Engineer: A tryptophan on a helix stands out in the site on this target, an effector-binding domain-containing protein from Microbacteriaceae. The binder is a nanobody.

Target: MPESAPVVELKPLPAVSLHEVVDTAPGFGPENIAPLIGPLYGRLVPALDQAGVPVRDPSTIYYTGDGSMLDADGTVQVHVGFPAEEGDAGGAFDTVQLEQVPLAATLVHLGTMDGIGDSWMALNAWVEQNGYRFAGACREVYLVSESESQEDWVTELQWPVERIG

Starting nanobody: EVQLQESGGGLVQAGGSLRLSCAASGSTFSNLILGWYRQAPGKQREVVAVINSGGNTEYVDSVKGRFTISRDNAKNTVYLQMNSLKPEDTAVYYCNVRLPIPSGYREWGKGTLVTVSS

This is the structural model for those sequences.
Amino acid sequence: MPESAPVVELKPLPAVSLHEVVDTAPGFGPENIAPLIGPLYGRLVPALDQAGVPVRDPSTIYYTGDGSMLDADGTVQVHVGFPAEEGDAGGAFDTVQLEQVPLAATLVHLGTMDGIGDSWMALNAWVEQNGYRFAGACREVYLVSESESQEDWVTELQWPVERIG
Amino acid sequence: EVQLQESGGGLVQAGGSLRLSCAASGSTFSNLILGWYRQAPGKQREVVAVINSGGNTEYVDSVKGRFTISRDNAKNTVYLQMNSLKPEDTAVYYCNVRLPIPSGYREWGKGTLVTVSS
Repeated sequence: MPESAPVVELKPLPAVSLHEVVDTAPGFGPENIAPLIGPLYGRLVPALDQAGVPVRDPSTIYYTGDGSMLDADGTVQVHVGFPAEEGDAGGAFDTVQLEQVPLAATLVHLGTMDGIGDSWMALNAWVEQNGYRFAGACREVYLVSESESQEDWVTELQWPVERIG
Repeated sequence: EVQLQESGGGLVQAGGSLRLSCAASGSTFSNLILGWYRQAPGKQREVVAVINSGGNTEYVDSVKGRFTISRDNAKNTVYLQMNSLKPEDTAVYYCNVRLPIPSGYREWGKGTLVTVSS
């Protein structure tokens, strides 16, 4: 038996509005993405404060690109956002809405971001073994992320899926 | 974790052909984005070709029309057919697998040398 199996949950995801900031990564992989995350939060939190908008947990990280699978031109956009509410003032950030997802496979990652790739692979293995395929863009929702050490962080991985067949 | 094994490299004369293979073990292959990269002496590693889970492909301009990437999910193997080889194609070729998530898992093979003589 492998180590204790992660618990995958199938559920819909509600639409969510985010105040966000964005930066471009030089390519795929955690080595290219991870260095952007701290600075993105470091831009967004002060911008929300300057606008008089409260920071509301949890934050979401998601990715967009120009559709290219080649990583030579830095086509990956890294989005970091906190929940937005109607009536919030604008500021040095954009406000976007992520659409409702009818069904997603989700998995809770515990601990530091160093291990998040293994958690994504565990989710992938479950999806393949259980007769689903990926059907949309992933999200990382940071349910607990207050400590600098990250040892007590709780991150929900969310991958839209559809049943095969 | 995925372990990758390349084969098919070697010495070939300009105009010739080679077929590279990369077999994966340790995980299922079907959702992964698969790719071939190369690194010539003194240069940075560059992407050559990628193929996604749906079979869609993309190529760097310098190899379009000459190279073809393909995958066989039943064998957990990705291939690179290289035709009309030029001396500028000389490099160590690496296979790569990754999830279609930028922050997600990716893994590299150990590389196979392709030398194209003029």

Analyst: Every structure and binding outcome here is a prediction, with no measured affinity behind it. Numbering runs sequentially along each chain, without an antibody scheme. Each design is compared with its parent, the best so far.

Engineer: What does N31L in CDR1 do?

Analyst: The starting nanobody has no reliable pose, so its Asn31 has no known partners. The mutation is predicted to be harmful and is dropped. The pose stays uncertain, leaving no contacts to explain why.

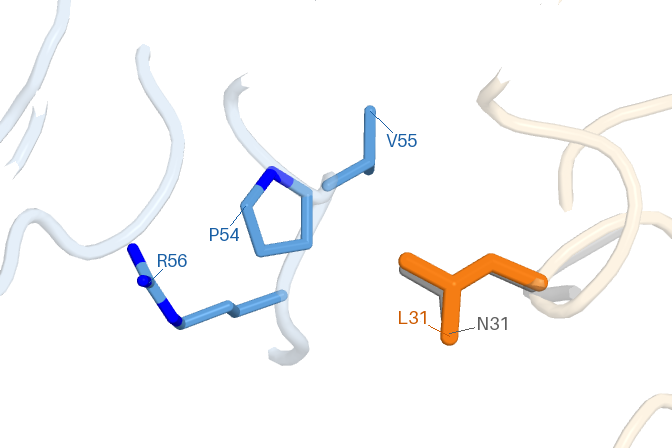
N31L near target Pro54, Val55 and Arg56, with the old side chain gray, the new one orange and target residues blue. Each close-up shows one of several predicted models, with close polar atoms joined by dashes; a bond that most other predictions lack is treated as absent in the text.

Engineer: And G54D, at a CDR2 glycine whose partners are also unknown?

Analyst: This is a far better predicted binder and becomes the parent. A pose emerges, yet Asp54 holds no consistent target contact, so direct interactions don't explain the gain.

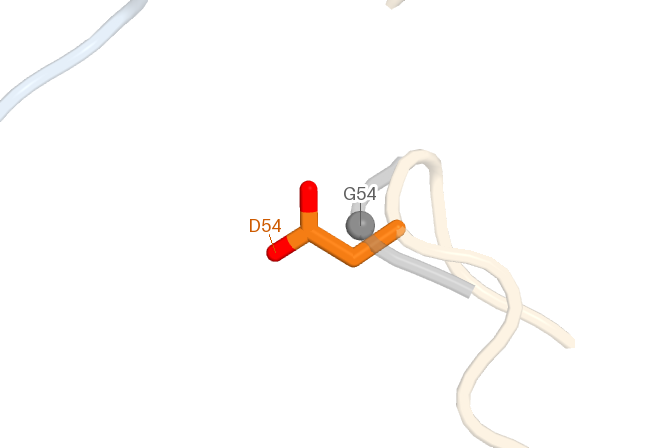
G54D, with no target residue near enough to draw.

Engineer: How about S27R, Y59R and S103F, one in each CDR?

Analyst: Binder Ser27 and Tyr59 graze target Met121 and Leu70, respectively. Ser103 lies against target Ile33 and Tyr63, hydrogen-bonding to Tyr63 and Glu140. The set is predicted to be very harmful, and the pose becomes unreliable. Phenylalanine cannot make those bonds, a plausible cause, though it isn't isolated.

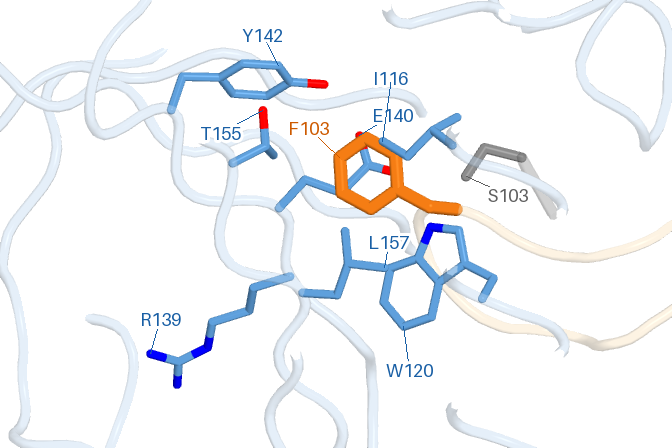
S103F laid onto the parent's pose, near target Trp120, Glu140 and Tyr142.

Engineer: What happens with T28I, T57V and E58D?

Analyst: Thr28 in CDR1 hydrogen-bonds to target Glu128. In CDR2, Thr57 brushes target Met69, while Glu58 bonds to that loop's Ser68 and the backbone of Met69 and Leu70. The design is a poorer predicted binder. Ile28 loses steady contact, and Asp58 merely rests on Met69, perhaps too short to make the bonds. Binder Phe29 gains packing, but Arg106 loses a salt bridge to target Asp71.

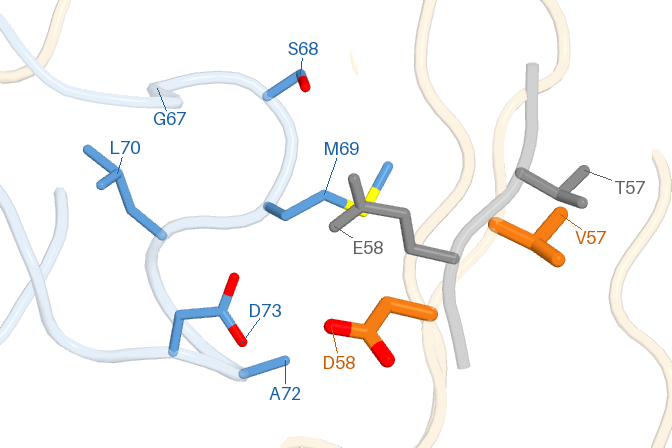
E58D and T57V beside target Ser68, Met69 and Leu70.

Engineer: What about L99V, G104E and Y105T, all in CDR3?

Analyst: Leu99 nestles among target Trp120, Met121, Asn124 and Trp159. Gly104 skims target Gly29 and Pro30, and Tyr105 covers target Gly117 and Met121. Together the mutations are predicted to be very harmful, and no dependable pose remains. Smaller side chains may leave that largely nonpolar surface uncovered, or the glutamate may not fit.

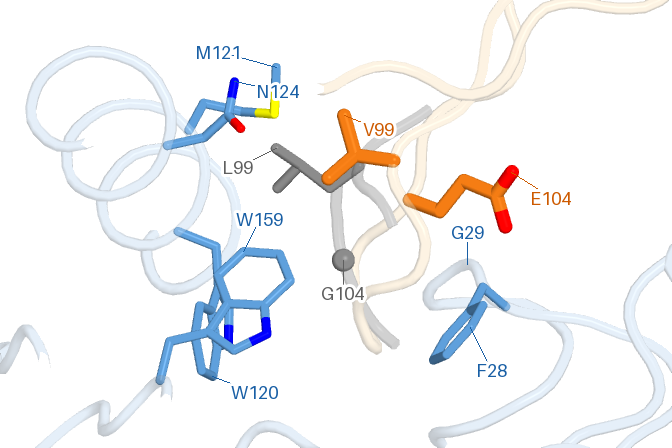
L99V and G104E with target Phe28, Gly29, Trp120 and Met121.

Engineer: And T28N with R98H?

Analyst: Thr28 has its bond to target Glu128, while Arg98 in CDR3 leans on target Phe28 and bonds to the Met69 backbone. The result is a poorer predicted binder, so the G54D parent stays. Asn28 only grazes Glu128, and His98 keeps the packing without the bond. Either lost hydrogen bond could be responsible.

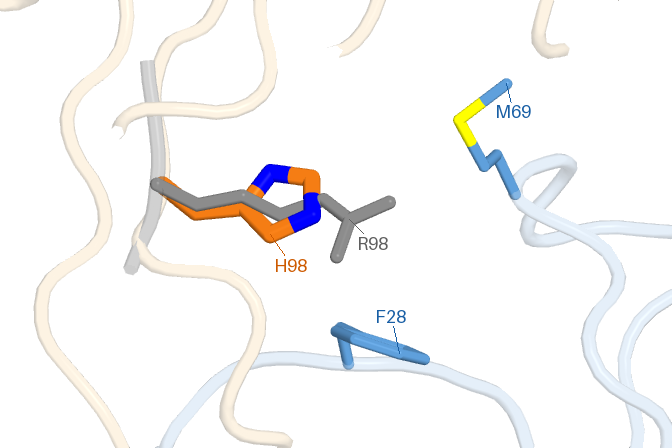
R98H beside target Phe28 and Met69.

Engineer: How do N52D, S53I and I101D fare?

Analyst: In CDR2, Asn52 rests on target Met69 and Ser53 has no regular partner. In CDR3, Ile101 contacts target Trp120, Cys138 and Trp159. This design is a better predicted binder and becomes the parent.

The pose shifts. Asp52 stays on Met69, Ile53 reaches target Phe134, and Asp101 keeps both tryptophans while hydrogen-bonding to target Asn124. Binder Asn31 trades its bond to Asn124 for one to the target's Tyr132 backbone. The added nonpolar packing and rearranged bonds may both help, but no single mutation can take the credit.

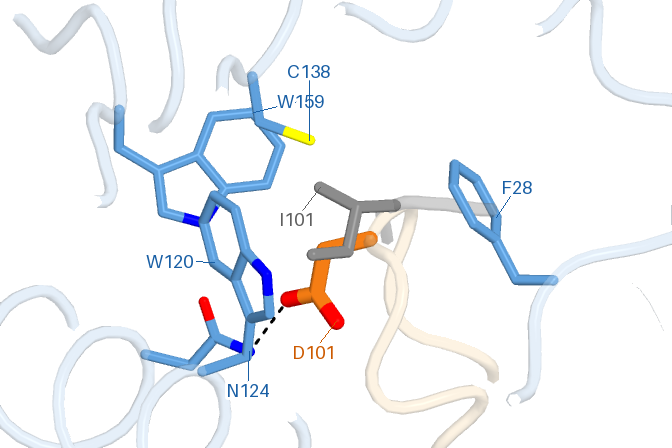
I101D among target Trp120, Asn124 and Trp159.

Engineer: What of S27G with Y59R?

Analyst: Ser27 now lightly touches target Glu128, and Tyr59 target Leu70. The pair is predicted to be harmless, with no gain to carry forward. Both replacements keep those glancing contacts, suggesting peripheral positions. Y59R thus looks a less likely cause of the earlier large loss, though the parent differs.

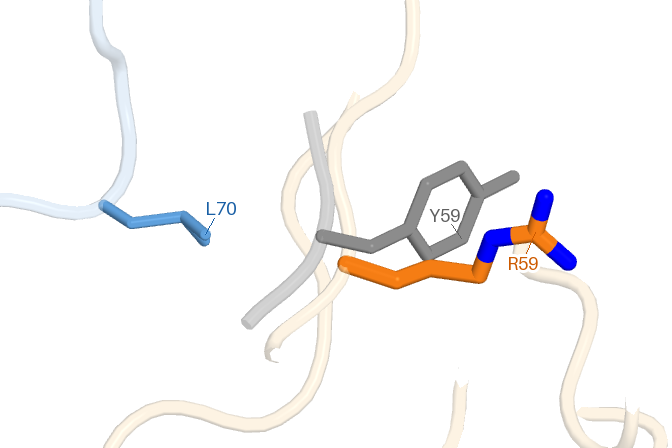
Y59R next to target Leu70.

Engineer: And V50K, P102L and R106I?

Analyst: Val50 in CDR2 sits against target Met69. In CDR3, Pro102 fits among target Phe28, Tyr63 and Trp120, and Arg106 forms a salt bridge with target Asp73. The combination makes a far poorer predicted binder. In a shifted pose, Lys50 contacts target Met69 and Leu70, Leu102 trades Tyr63 and Trp120 for target Val76, and Ile106 has no charge to pair. Losing the proline's fit or the salt bridge could explain it.

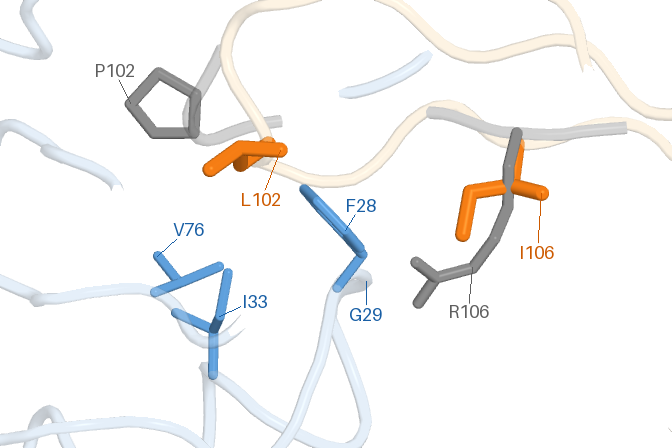
P102L and R106I near target Phe28, Gly29, Ile33 and Val76.

Engineer: What do T28L and Y105W do?

Analyst: Thr28 lies against target Glu128, bonding through both backbone and side chain, and Tyr105 lies on target Met121. The pair is predicted to be helpful, giving a new parent. Leu28 retains the packing and backbone bond, so the hydroxyl seems dispensable in this pose. Trp105 stays on Met121, where a broader ring may cover the methionine better, though either mutation could supply the gain.

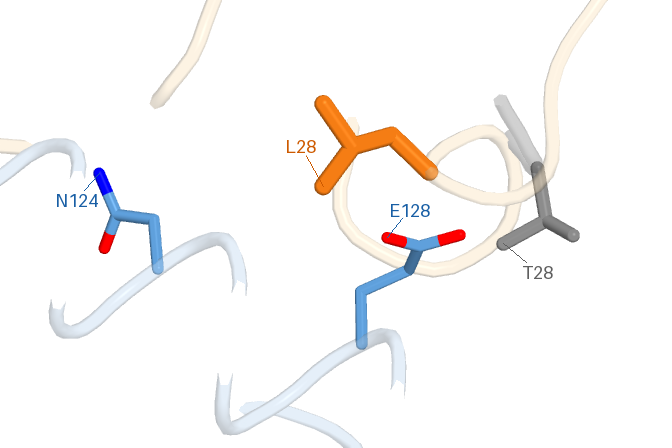
T28L beside target Asn124 and Glu128.

Engineer: How about L28N with D101S?

Analyst: Leu28 holds target Glu128, and Asp101 touches target Trp120 and Trp159 while bonding to Asn124. Replacing both is predicted to be harmful. Asn28 scarcely reaches Glu128, Ser101 keeps only Trp159, and binder Leu99 and Pro100 lose some packing. Serine may be too short, although both designs containing Asn28 fall behind their parents.

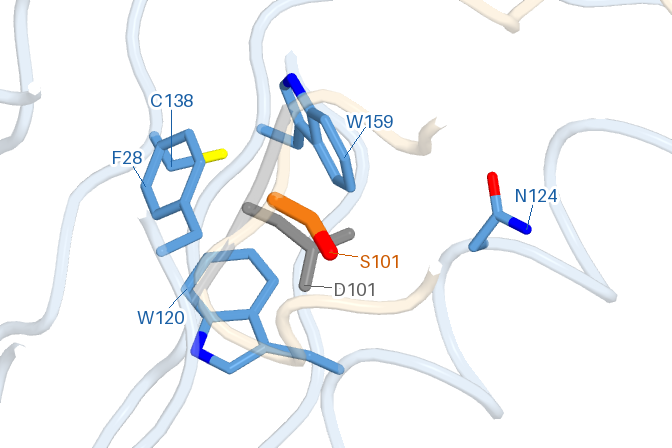
D101S with target Trp120, Asn124 and Trp159.

Engineer: And S30F, R98T and S103Y?

Analyst: Ser30 in CDR1 brushes target Ile164, Arg98 now bonds to the target's Asp73 backbone, and Ser103 sits against target Gly117 and Met121. This is a much poorer predicted binder, with no trustworthy pose. Both designs with an aromatic at binder position 103 lose their pose, which suggests limited room, but each carries other mutations.

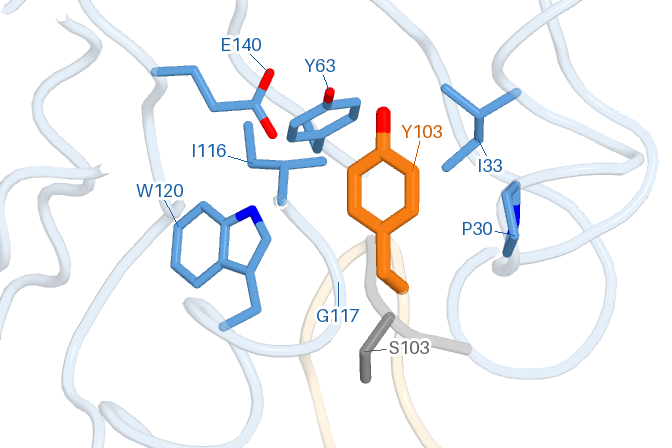
S103Y near target Tyr63, Gly117, Trp120 and Glu140.

Engineer: What happens with D52N, D101P and W105Y?

Analyst: Asp52 rests on target Met69, Asp101 on the target's tryptophan pair and Asn124, and Trp105 on target Met121. The set is predicted to be very harmful. Asn52 keeps its contact, but Pro101 moves to target Phe28 and Val76, and Tyr105 has no stable partner. Binder Asp54 also loses a salt bridge that the parent makes with target Arg133. Proline may reshape CDR3, though the two reversions could contribute.

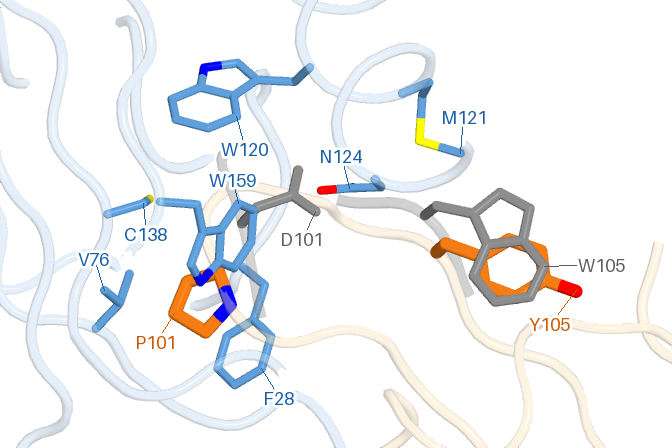
D101P and W105Y among target Phe28, Val76, Trp120 and Met121.

Engineer: What about N31G with G104F?

Analyst: Asn31 hydrogen-bonds to the backbone of target Tyr132 and Phe134 and lies along Arg133 and Phe134. Gly104 skims target Phe28 and Gly29. A far poorer predicted binder results. The pose shifts, with Gly31 making a backbone bond to target Glu128 and Phe104 landing on target Trp120 and Met121. Binder Ile53 and Leu99 both leave Phe134, so a lost grip on that strand may outweigh the new contacts.

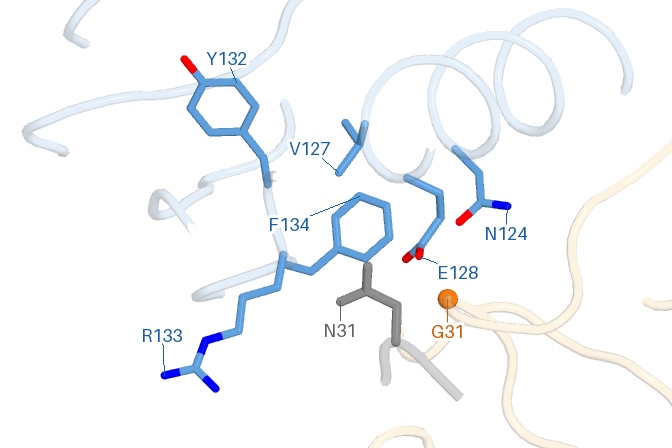
N31G near target Glu128, Tyr132, Arg133 and Phe134.

Engineer: And N31G alone, replacing that same strand-bonding asparagine?

Analyst: It is predicted to be very harmful even without G104F. Gly31 only grazes target Glu128 and Phe134, and binder Leu99 and Pro100 come off Phe134. The asparagine's amide, able to donate and accept hydrogen bonds, probably anchors the strand and helps seat CDR3.

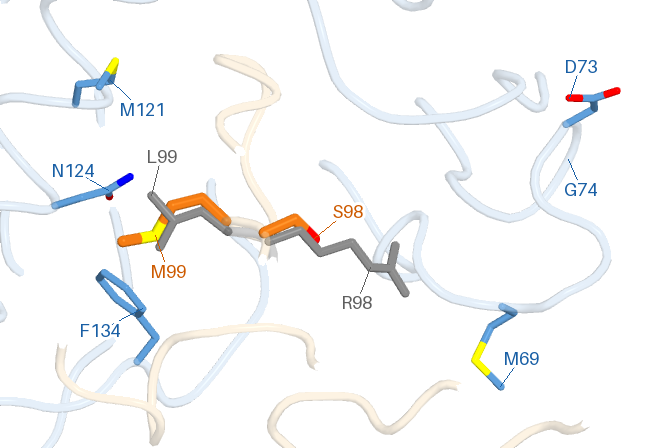
L99M and R98S near target Asp73, Met121, Asn124 and Phe134.

Engineer: How do S27A, R98S and L99M fare?

Analyst: Ser27 brushes target Glu128, Arg98 bonds to the target's Asp73 backbone, and Leu99 fits against target Met121, Asn124 and Phe134. The design is a poorer predicted binder. Ala27 stays marginal, Ser98 has no steady partner, and Met99 gives up Met121. The loss of arginine's reach or leucine's branched shape may be responsible.

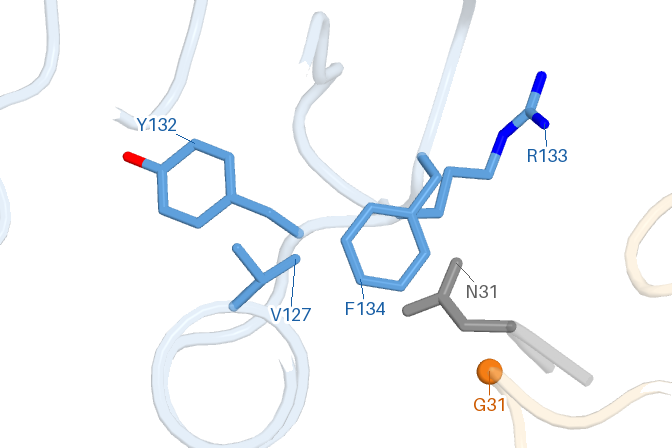
N31G beside target Val127, Tyr132, Arg133 and Phe134.

Engineer: What does L99G do by itself?

Analyst: It removes the side chain lying against target Met121, Asn124 and Phe134, and is predicted to be very harmful. Gly99 keeps just a faint contact with Asn124. Leucine probably fills the nonpolar space between helix and strand, and glycine may also loosen the loop.

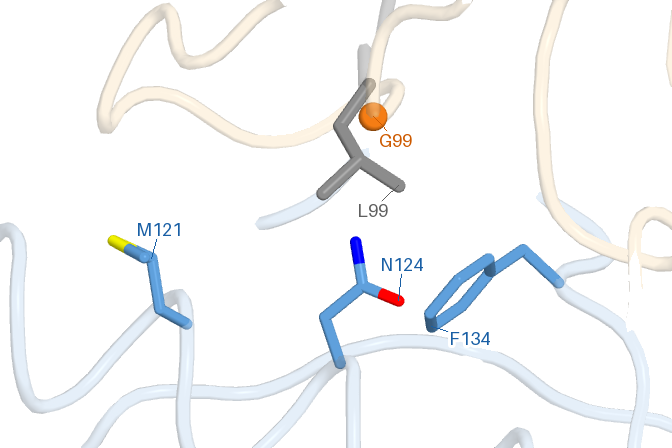
L99G with target Met121, Asn124 and Phe134.

Engineer: Which design is best overall?

Analyst: The one carrying T28L, N52D, S53I, G54D, I101D and Y105W. It is a far better predicted binder than the start, with moderate confidence in its modelled interface.

Final nanobody: EVQLQESGGGLVQAGGSLRLSCAASGSLFSNLILGWYRQAPGKQREVVAVIDIDGNTEYVDSVKGRFTISRDNAKNTVYLQMNSLKPEDTAVYYCNVRLPDPSGWREWGKGTLVTVSS

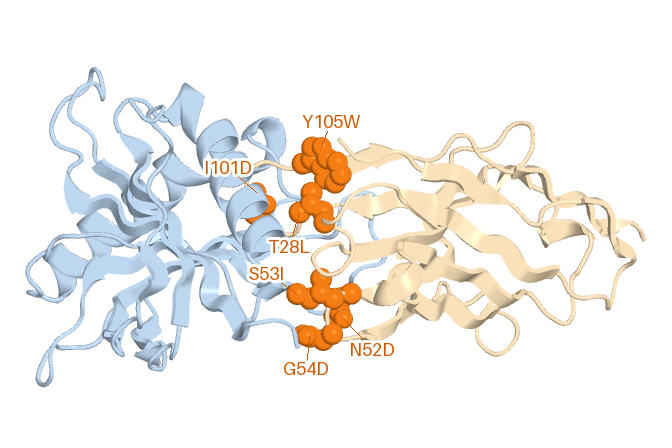
The final complex, with the target pale blue, the binder pale orange and side chains that differ from the start as orange spheres.

Engineer: So what does this target want from a binder?

Analyst: The predictions most clearly favor binder Asn31, bonding to the target's Tyr132 and Phe134 backbone, and Leu99, filling the space by target Met121 and Phe134. Glycine at either position is enough for a large predicted loss.

Combined mutations suggest more. In CDR3, the predictions favor Asp101 bonding to target Asn124 beside the tryptophans, a compact Pro102 against the aromatic rings, a small Ser103, and an aromatic Trp105 over target Met121. Around these, long polar side chains reach a target loop: binder Glu58 to target Ser68 and Met69, and binder Arg98 and Arg106 to target Asp73. Binder Leu28 and Ile53 supply packing. Asp54 is favored on its own, though its salt bridge to target Arg133 appears only in later designs.

The changes to avoid, with the caution that none is isolated, are aromatics at binder position 103, serine or proline at 101, asparagine at 28, and shorter side chains at 58, 98 and 106.